The target was a HIRAN domain-containing protein from Microbacteriaceae, and the sequence shown may be a single domain of it. Its binding site combined a stretch rich in arginine and exposed backbone, flanked by a tyrosine, with a helical patch of small side chains.

Target sequence: MVKVETVDYSQLRVRDLTHLPAKRLRIRGSYAYLTSNSREMYGATEYLLIREPRNRHDASAIAIYGRQRKVGYVSAAKAASMAPLLDEFTDCDGFVVKGASTSDTSIRLWVDLPSLPELRAYVKRNT

Starting binder, an 88-residue minibinder: NKVWEAADKVDDIIEEFHESLQEGTFTPKLKKKLLKEAKKTKKALKKYLKEVKAEMAKGETLETRINKKLLKTQLKNVKELIKQIKAQ

The first helix of the binder lay against target Arg26, Arg28, Gly29 and Tyr31 and reached Ala76 and Ala77. Its third helix met target Asp58, Ser60, Ala76, Ala77 and Ala80. All complexes were modeled, so both structures and binding outcomes were predictions rather than measurements. Each round edited the incumbent, the best design up to that point.

## Round 1: p.Gln22Tyr

Binder Gln22, in the first helix, lay against target Tyr31 and hydrogen-bonded to its backbone. Replacing it with tyrosine left predicted affinity about level, and the starting design remained the incumbent. Tyr22 instead bonded to the backbone of target Ser36 and touched Ile107. Binder Glu19 traded its salt bridge with target Arg39 for one with Arg108, and binder Glu15 stopped packing against target Arg26. Gains and losses may have offset each other.

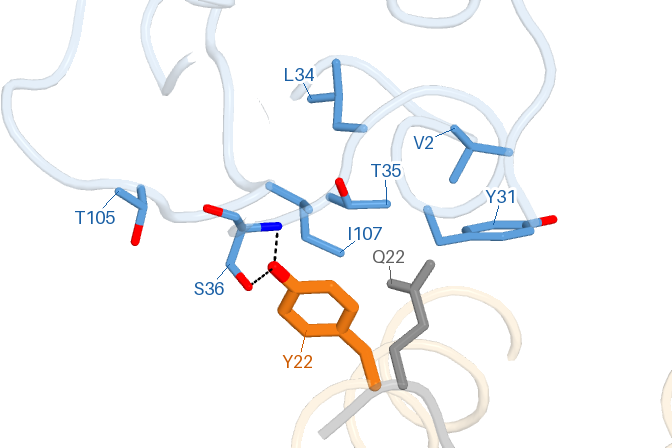
The p.Gln22Tyr edit near target Tyr31, Ser36 and Ile107, with the old side chain gray, the new one orange and target residues blue. Throughout, dashed lines are the polar contacts of just the one model drawn; a bond that most other predictions lack is treated as absent in the text.

## Round 2: p.Gln22Ala

This edit cut back the same glutamine, the partner of target Tyr31, to a methyl group. It was predicted to be harmless but was not retained. Ala22 had no lasting target contact, and binder Glu19 again switched from target Arg39 to Arg108. The glutamine's contacts therefore seemed dispensable in the starting design.

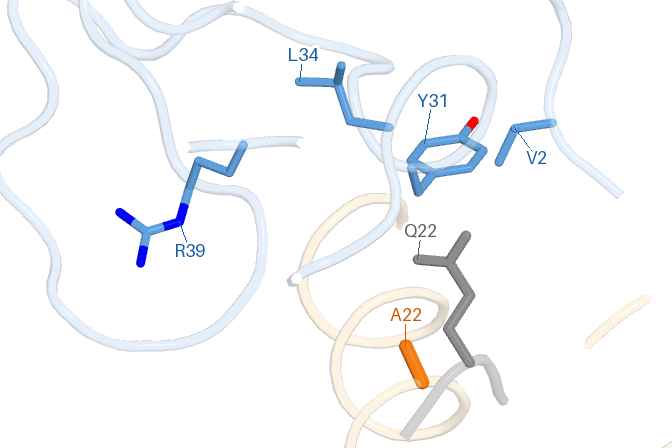
The p.Gln22Ala edit with target Tyr31, Leu34 and Arg39.

## Round 3: p.Asp11Trp

Binder Asp11, in the first helix, rested against target Arg28 and hydrogen-bonded to the backbone of Ala76. With tryptophan here, predicted affinity fell sharply, and the edit was discarded. No reliable binding arrangement emerged. A bulky ring probably could not occupy a space suited to a small acid between an arginine and the target backbone.

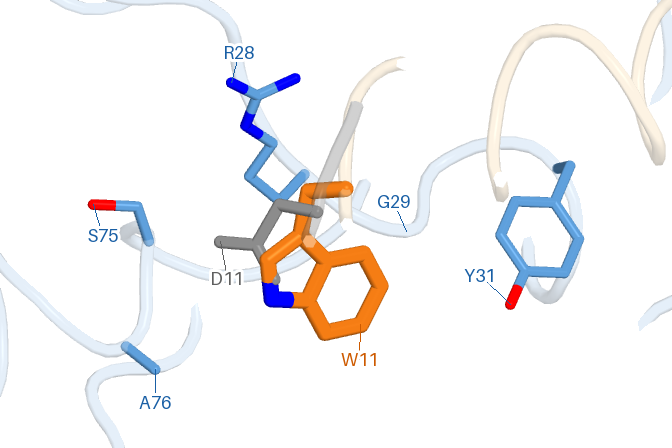
The p.Asp11Trp edit with target Arg28, Ser75 and Ala76.

## Round 4: p.Glu15Ala

Binder Glu15, one helical turn further on, packed against target Arg26, Arg28 and Tyr31, formed a salt bridge with Arg26 and hydrogen-bonded to the Gly29 backbone. The alanine variant was a far poorer predicted binder and was dropped. Its placement on the target was uncertain. Alanine can supply neither charge nor a side-chain hydrogen bond, which suggested that these interactions anchored the helix.

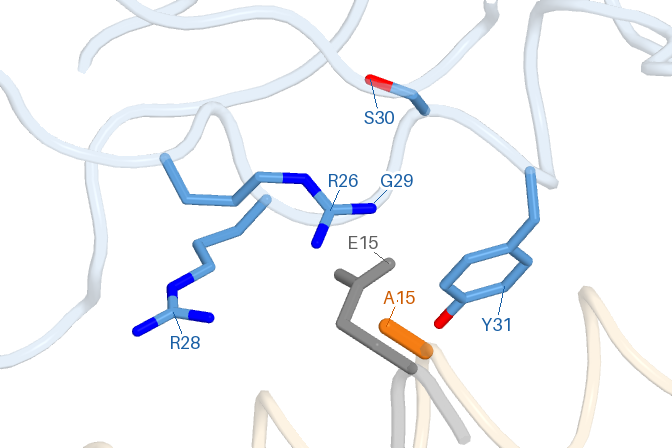
The p.Glu15Ala edit with target Arg26, Arg28, Gly29 and Tyr31.

## Round 5: p.Val3Ile

Binder Val3, near the start of the first helix, made no stable contact with the target. Isoleucine was predicted to improve binding, and this variant became the incumbent. Ile3 also stayed clear of the target, while binder Asp11 lost its bond to target Ala76 and binder Leu70 lost contact with target Ala80. The contacts did not explain the gain, although isoleucine may have suited the binder's own helix better.

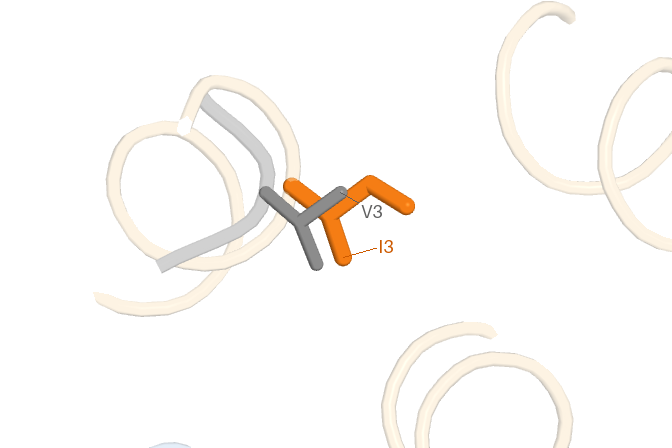
The p.Val3Ile edit, with no target residue near enough to be drawn.

## Round 6: p.Gln22Phe

Binder Gln22, still bonded to and resting on target Tyr31, was changed to phenylalanine. Predicted affinity fell, and the incumbent stood. Phe22 lay against target Thr35, Ser36 and Ile107 without a hydrogen bond, and the two contacts lost in round 5 returned. Burying a nonpolar ring beside polar groups may have been costly, although the comparison with tyrosine was imperfect because the parent design differed.

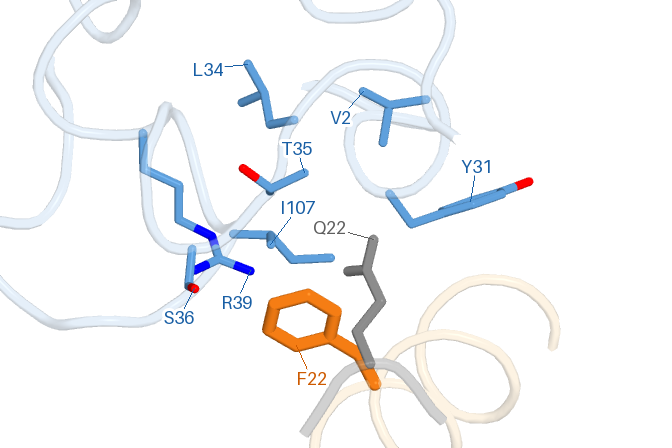
The p.Gln22Phe edit with target Tyr31, Thr35, Ser36 and Ile107.

## Round 7: p.Ile66Trp

Binder Ile66, in the third helix, covered target Ala80. Tryptophan was predicted to impair binding severely and was not kept. Trp66 sat against target Ser81 and Pro84 instead. The ring was probably too large to reproduce the close fit of isoleucine over an alanine.

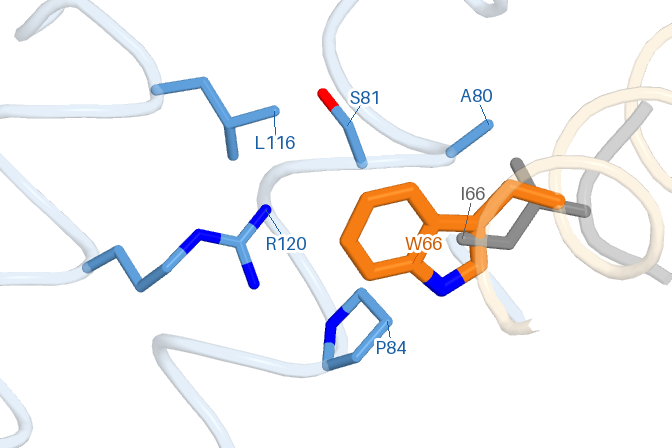
The p.Ile66Trp edit with target Ala80, Ser81 and Pro84.

## Round 8: p.Glu15Ile

Isoleucine replaced binder Glu15, the acid that engaged the target's arginines, Tyr31 and the Gly29 backbone. The edit was predicted to be very harmful and was rejected. As with alanine, the model found no dependable pose. Hydrophobic bulk apparently could not stand in for a polar group here.

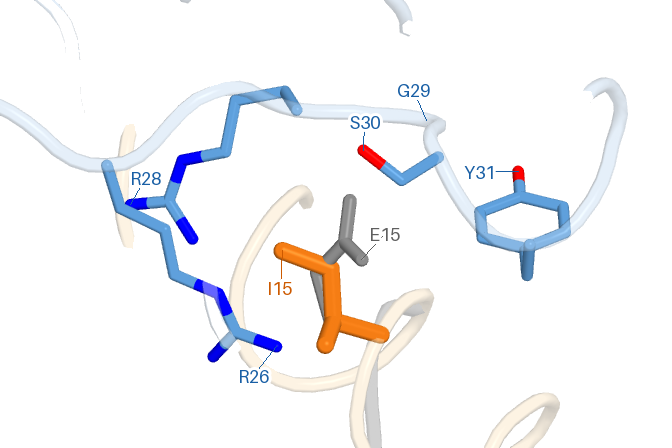
The p.Glu15Ile variant laid onto the earlier design's pose, with target Arg26, Arg28, Gly29 and Tyr31.

## Round 9: p.Ile14Phe

Binder Ile14, in the first helix, packed against target Tyr31. The phenylalanine variant was a much poorer predicted binder, leaving the incumbent unchanged. Phe14 only grazed Tyr31. Although aromatic rings can pair favorably, this geometry seemed to suit the compact, branched isoleucine better.

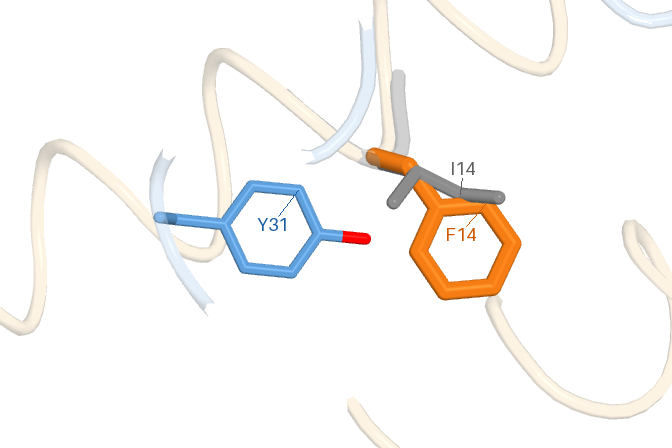
The p.Ile14Phe edit beside target Tyr31.

## Round 10: p.Asp12Ser

Binder Asp12, in the first helix, formed a salt bridge with target Arg28. Serine was predicted to impair binding and was set aside. Ser12 still hydrogen-bonded to Arg28, and the contacts lost in round 5 reappeared. A neutral hydrogen bond was probably an inadequate substitute for the charge pair.

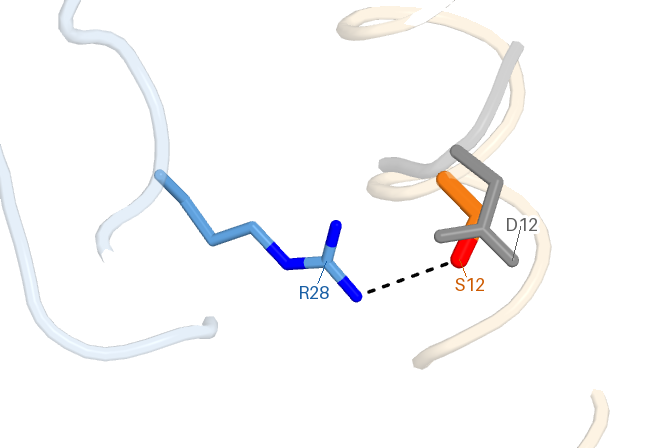
The p.Asp12Ser edit beside target Arg28.

## Round 11: p.Glu15Gln

This edit kept the approximate shape of binder Glu15 but removed the charge it presented to the target's arginines. Predicted affinity fell, though less than with alanine or isoleucine, and the edit was not retained. Gln15 kept the Gly29 backbone bond and Tyr31 packing and added a bond to target Ser30, but it no longer engaged Arg26 or Arg28. Binder Gln22 gained bonds to target Ser36, and binder Asp11 regained its bond to target Ala76. Hydrogen bonding seemed to preserve the pose without making up for the missing charge.

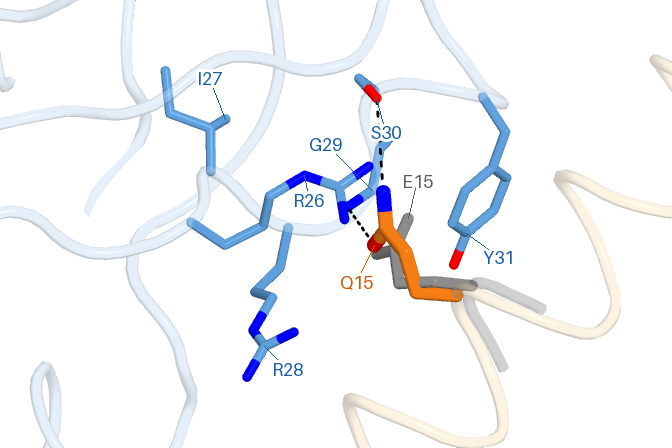
The p.Glu15Gln edit with target Arg26, Arg28, Gly29, Ser30 and Tyr31.

## Round 12: p.Gln74Asp

Binder Gln74, in the third helix, rested on target Ala76. Aspartate was predicted to be harmful, so the incumbent was kept. Asp74 made no persistent target contact, and binder Ile66 lost its packing on target Ala80. The shorter, charged side chain probably loosened the fit of this helix over the alanine patch.

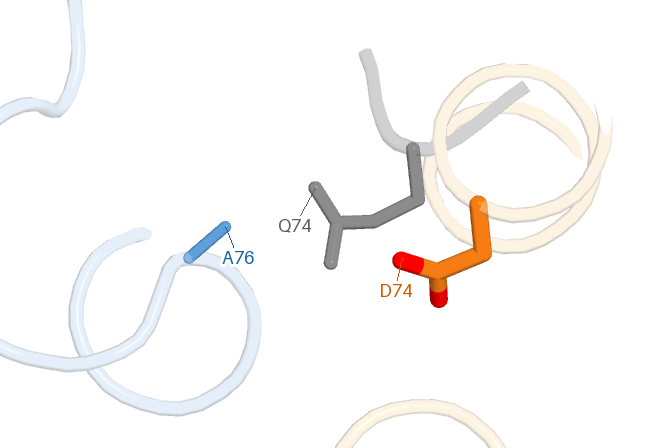
The p.Gln74Asp edit beside target Ala76.

## Round 13: p.Gln22Arg

Arginine replaced binder Gln22 at its contact with the ring and backbone of target Tyr31. The variant was a poorer predicted binder and was discarded. Arg22 kept the backbone bond but lost the packing. Since alanine had given up both without penalty in the starting design, the likelier cost was a positive charge near target Arg39.

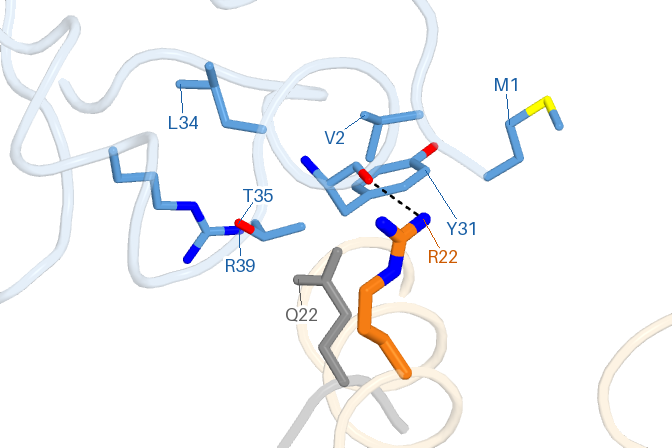
The p.Gln22Arg edit with target Tyr31, Leu34 and Arg39.

## Round 14: p.Ile66Asp

Binder Ile66, the nonpolar partner of target Ala80, was changed to aspartate. Predicted affinity dropped steeply, and the edit was not carried forward. Asp66 scarcely reached Ala80. New contacts from binder Gln22 to target Arg39 and from binder Glu23 to target Ile107 did not compensate. Together with round 7, this suggested a need for a medium-sized hydrophobic side chain.

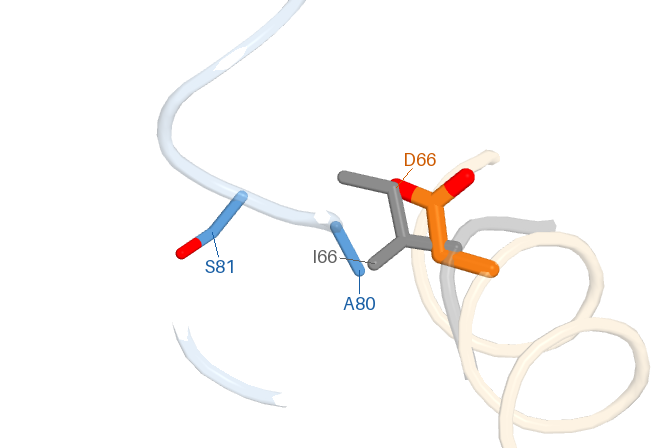
The p.Ile66Asp edit with target Ala80 and Ser81.

## Round 15: p.Trp4Glu

Binder Trp4, early in the first helix, lay against target Ala77. Glutamate was predicted to be helpful, and the variant, which also carried p.Val3Ile, became the incumbent. Glu4 still packed against Ala77, and binder Asp11 recovered its bond to the target Ala76 backbone. The large ring was apparently unnecessary. An acid may have suited both the helix's amino-terminal end and nearby target Lys78, although no salt bridge was seen.

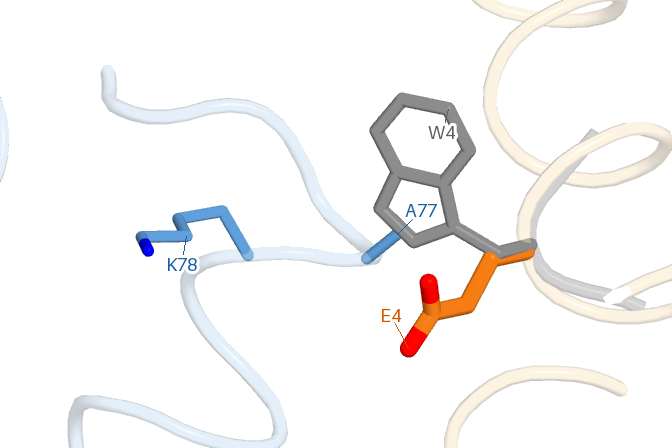
The p.Trp4Glu edit with target Ala77 and Lys78.

## Round 16: p.Glu15Asp

In the new incumbent, binder Glu15 touched target Arg28 and Tyr31 and bonded to the Gly29 backbone, but it no longer paired with Arg26. Shortening it to aspartate raised predicted affinity, and the edit was carried forward. Asp15 kept the Gly29 bond and exchanged the packing contacts for a salt bridge with Arg28. The shorter side chain probably placed its carboxylate where it could serve both partners.

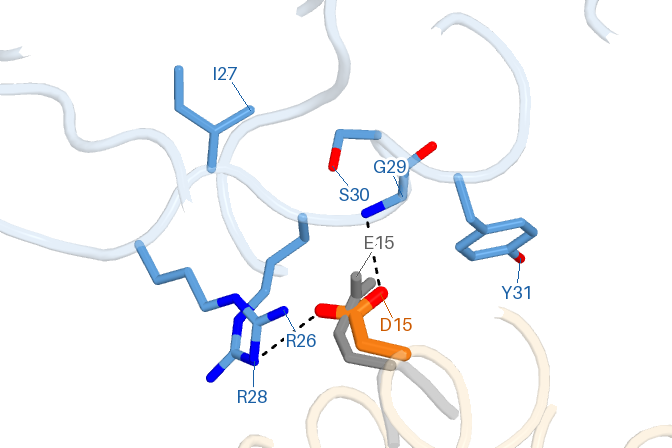
The p.Glu15Asp edit with target Arg26, Arg28, Gly29 and Tyr31.

## Round 17: p.Asp15Leu

Leucine, similar in shape but nonpolar, replaced binder Asp15 at its links to target Arg28 and Gly29. The edit was predicted to impair binding greatly and was dropped. The complex had no well-defined arrangement, as with the other nonpolar residues tried here. Shape alone seemed insufficient.

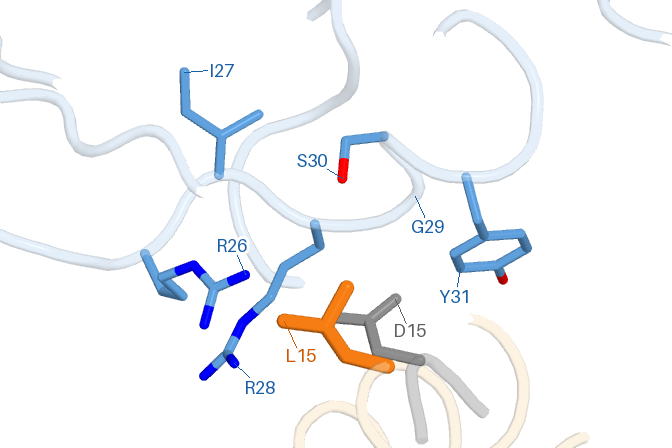
The p.Asp15Leu edit with target Arg28, Gly29 and Tyr31.

## Round 18: p.Asp15Ser

Serine put a small hydroxyl group in place of the binder carboxylate that joined target Arg28 and Gly29. Predicted affinity fell, and the incumbent stood. Ser15 only brushed Arg28 and lacked the Gly29 bond. As with glutamine, a neutral polar group appeared less damaging than a nonpolar one but inferior to an acid.

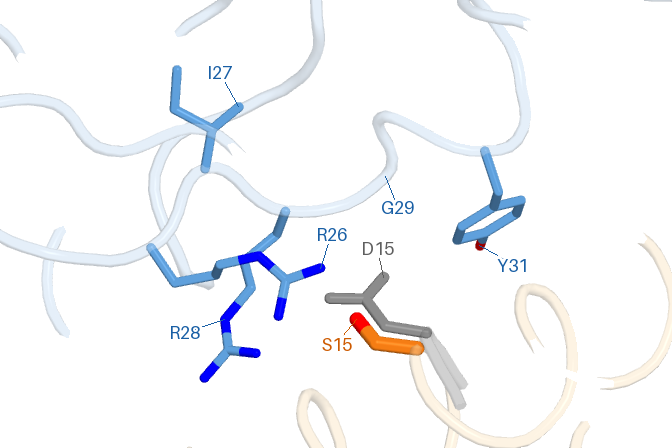
The p.Asp15Ser edit with target Arg26, Arg28 and Gly29.

## Final design and target preferences

The best design, from round 16, carried p.Val3Ile/p.Trp4Glu/p.Glu15Asp. It was a far better predicted binder than the starting design, and its interface was modeled with confidence.

Final sequence: NKIEEAADKVDDIIDEFHESLQEGTFTPKLKKKLLKEAKKTKKALKKYLKEVKAEMAKGETLETRINKKLLKTQLKNVKELIKQIKAQ

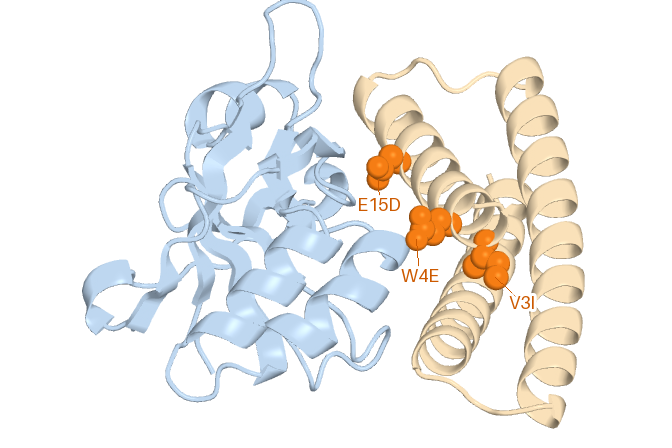
The final complex, with the target pale blue, the binder pale orange and the side chains that differ from the start as orange spheres.

The predictions favored acids around target Arg28. Binder position 15 did best as aspartate, engaging both Arg28 and the Gly29 backbone, with Asp12 also pairing with Arg28 and Asp11 reaching the Ala76 backbone. Binder Glu19 paired with target Arg26 but was never varied.

Close-fitting side chains were favored on either side: binder Ile14 against target Tyr31, Ile66 over Ala80 and Gln74 on Ala76. Binder Leu70 on the alanine patch, His18 on target Tyr31 and Thr73 on target Asp58 went untested. The predictions also preferred glutamate to tryptophan at binder position 4 and, away from the interface, isoleucine to valine at position 3. Position 22 tolerated tyrosine or alanine in the starting design, but nothing improved on glutamine.

The predictions argued most strongly against nonpolar residues at binder position 15, large aromatic rings at 11, 14 and 66, and aspartate at 66. They also disfavored removing the charge at 12 or 15, aspartate at 74, and phenylalanine or arginine at 22.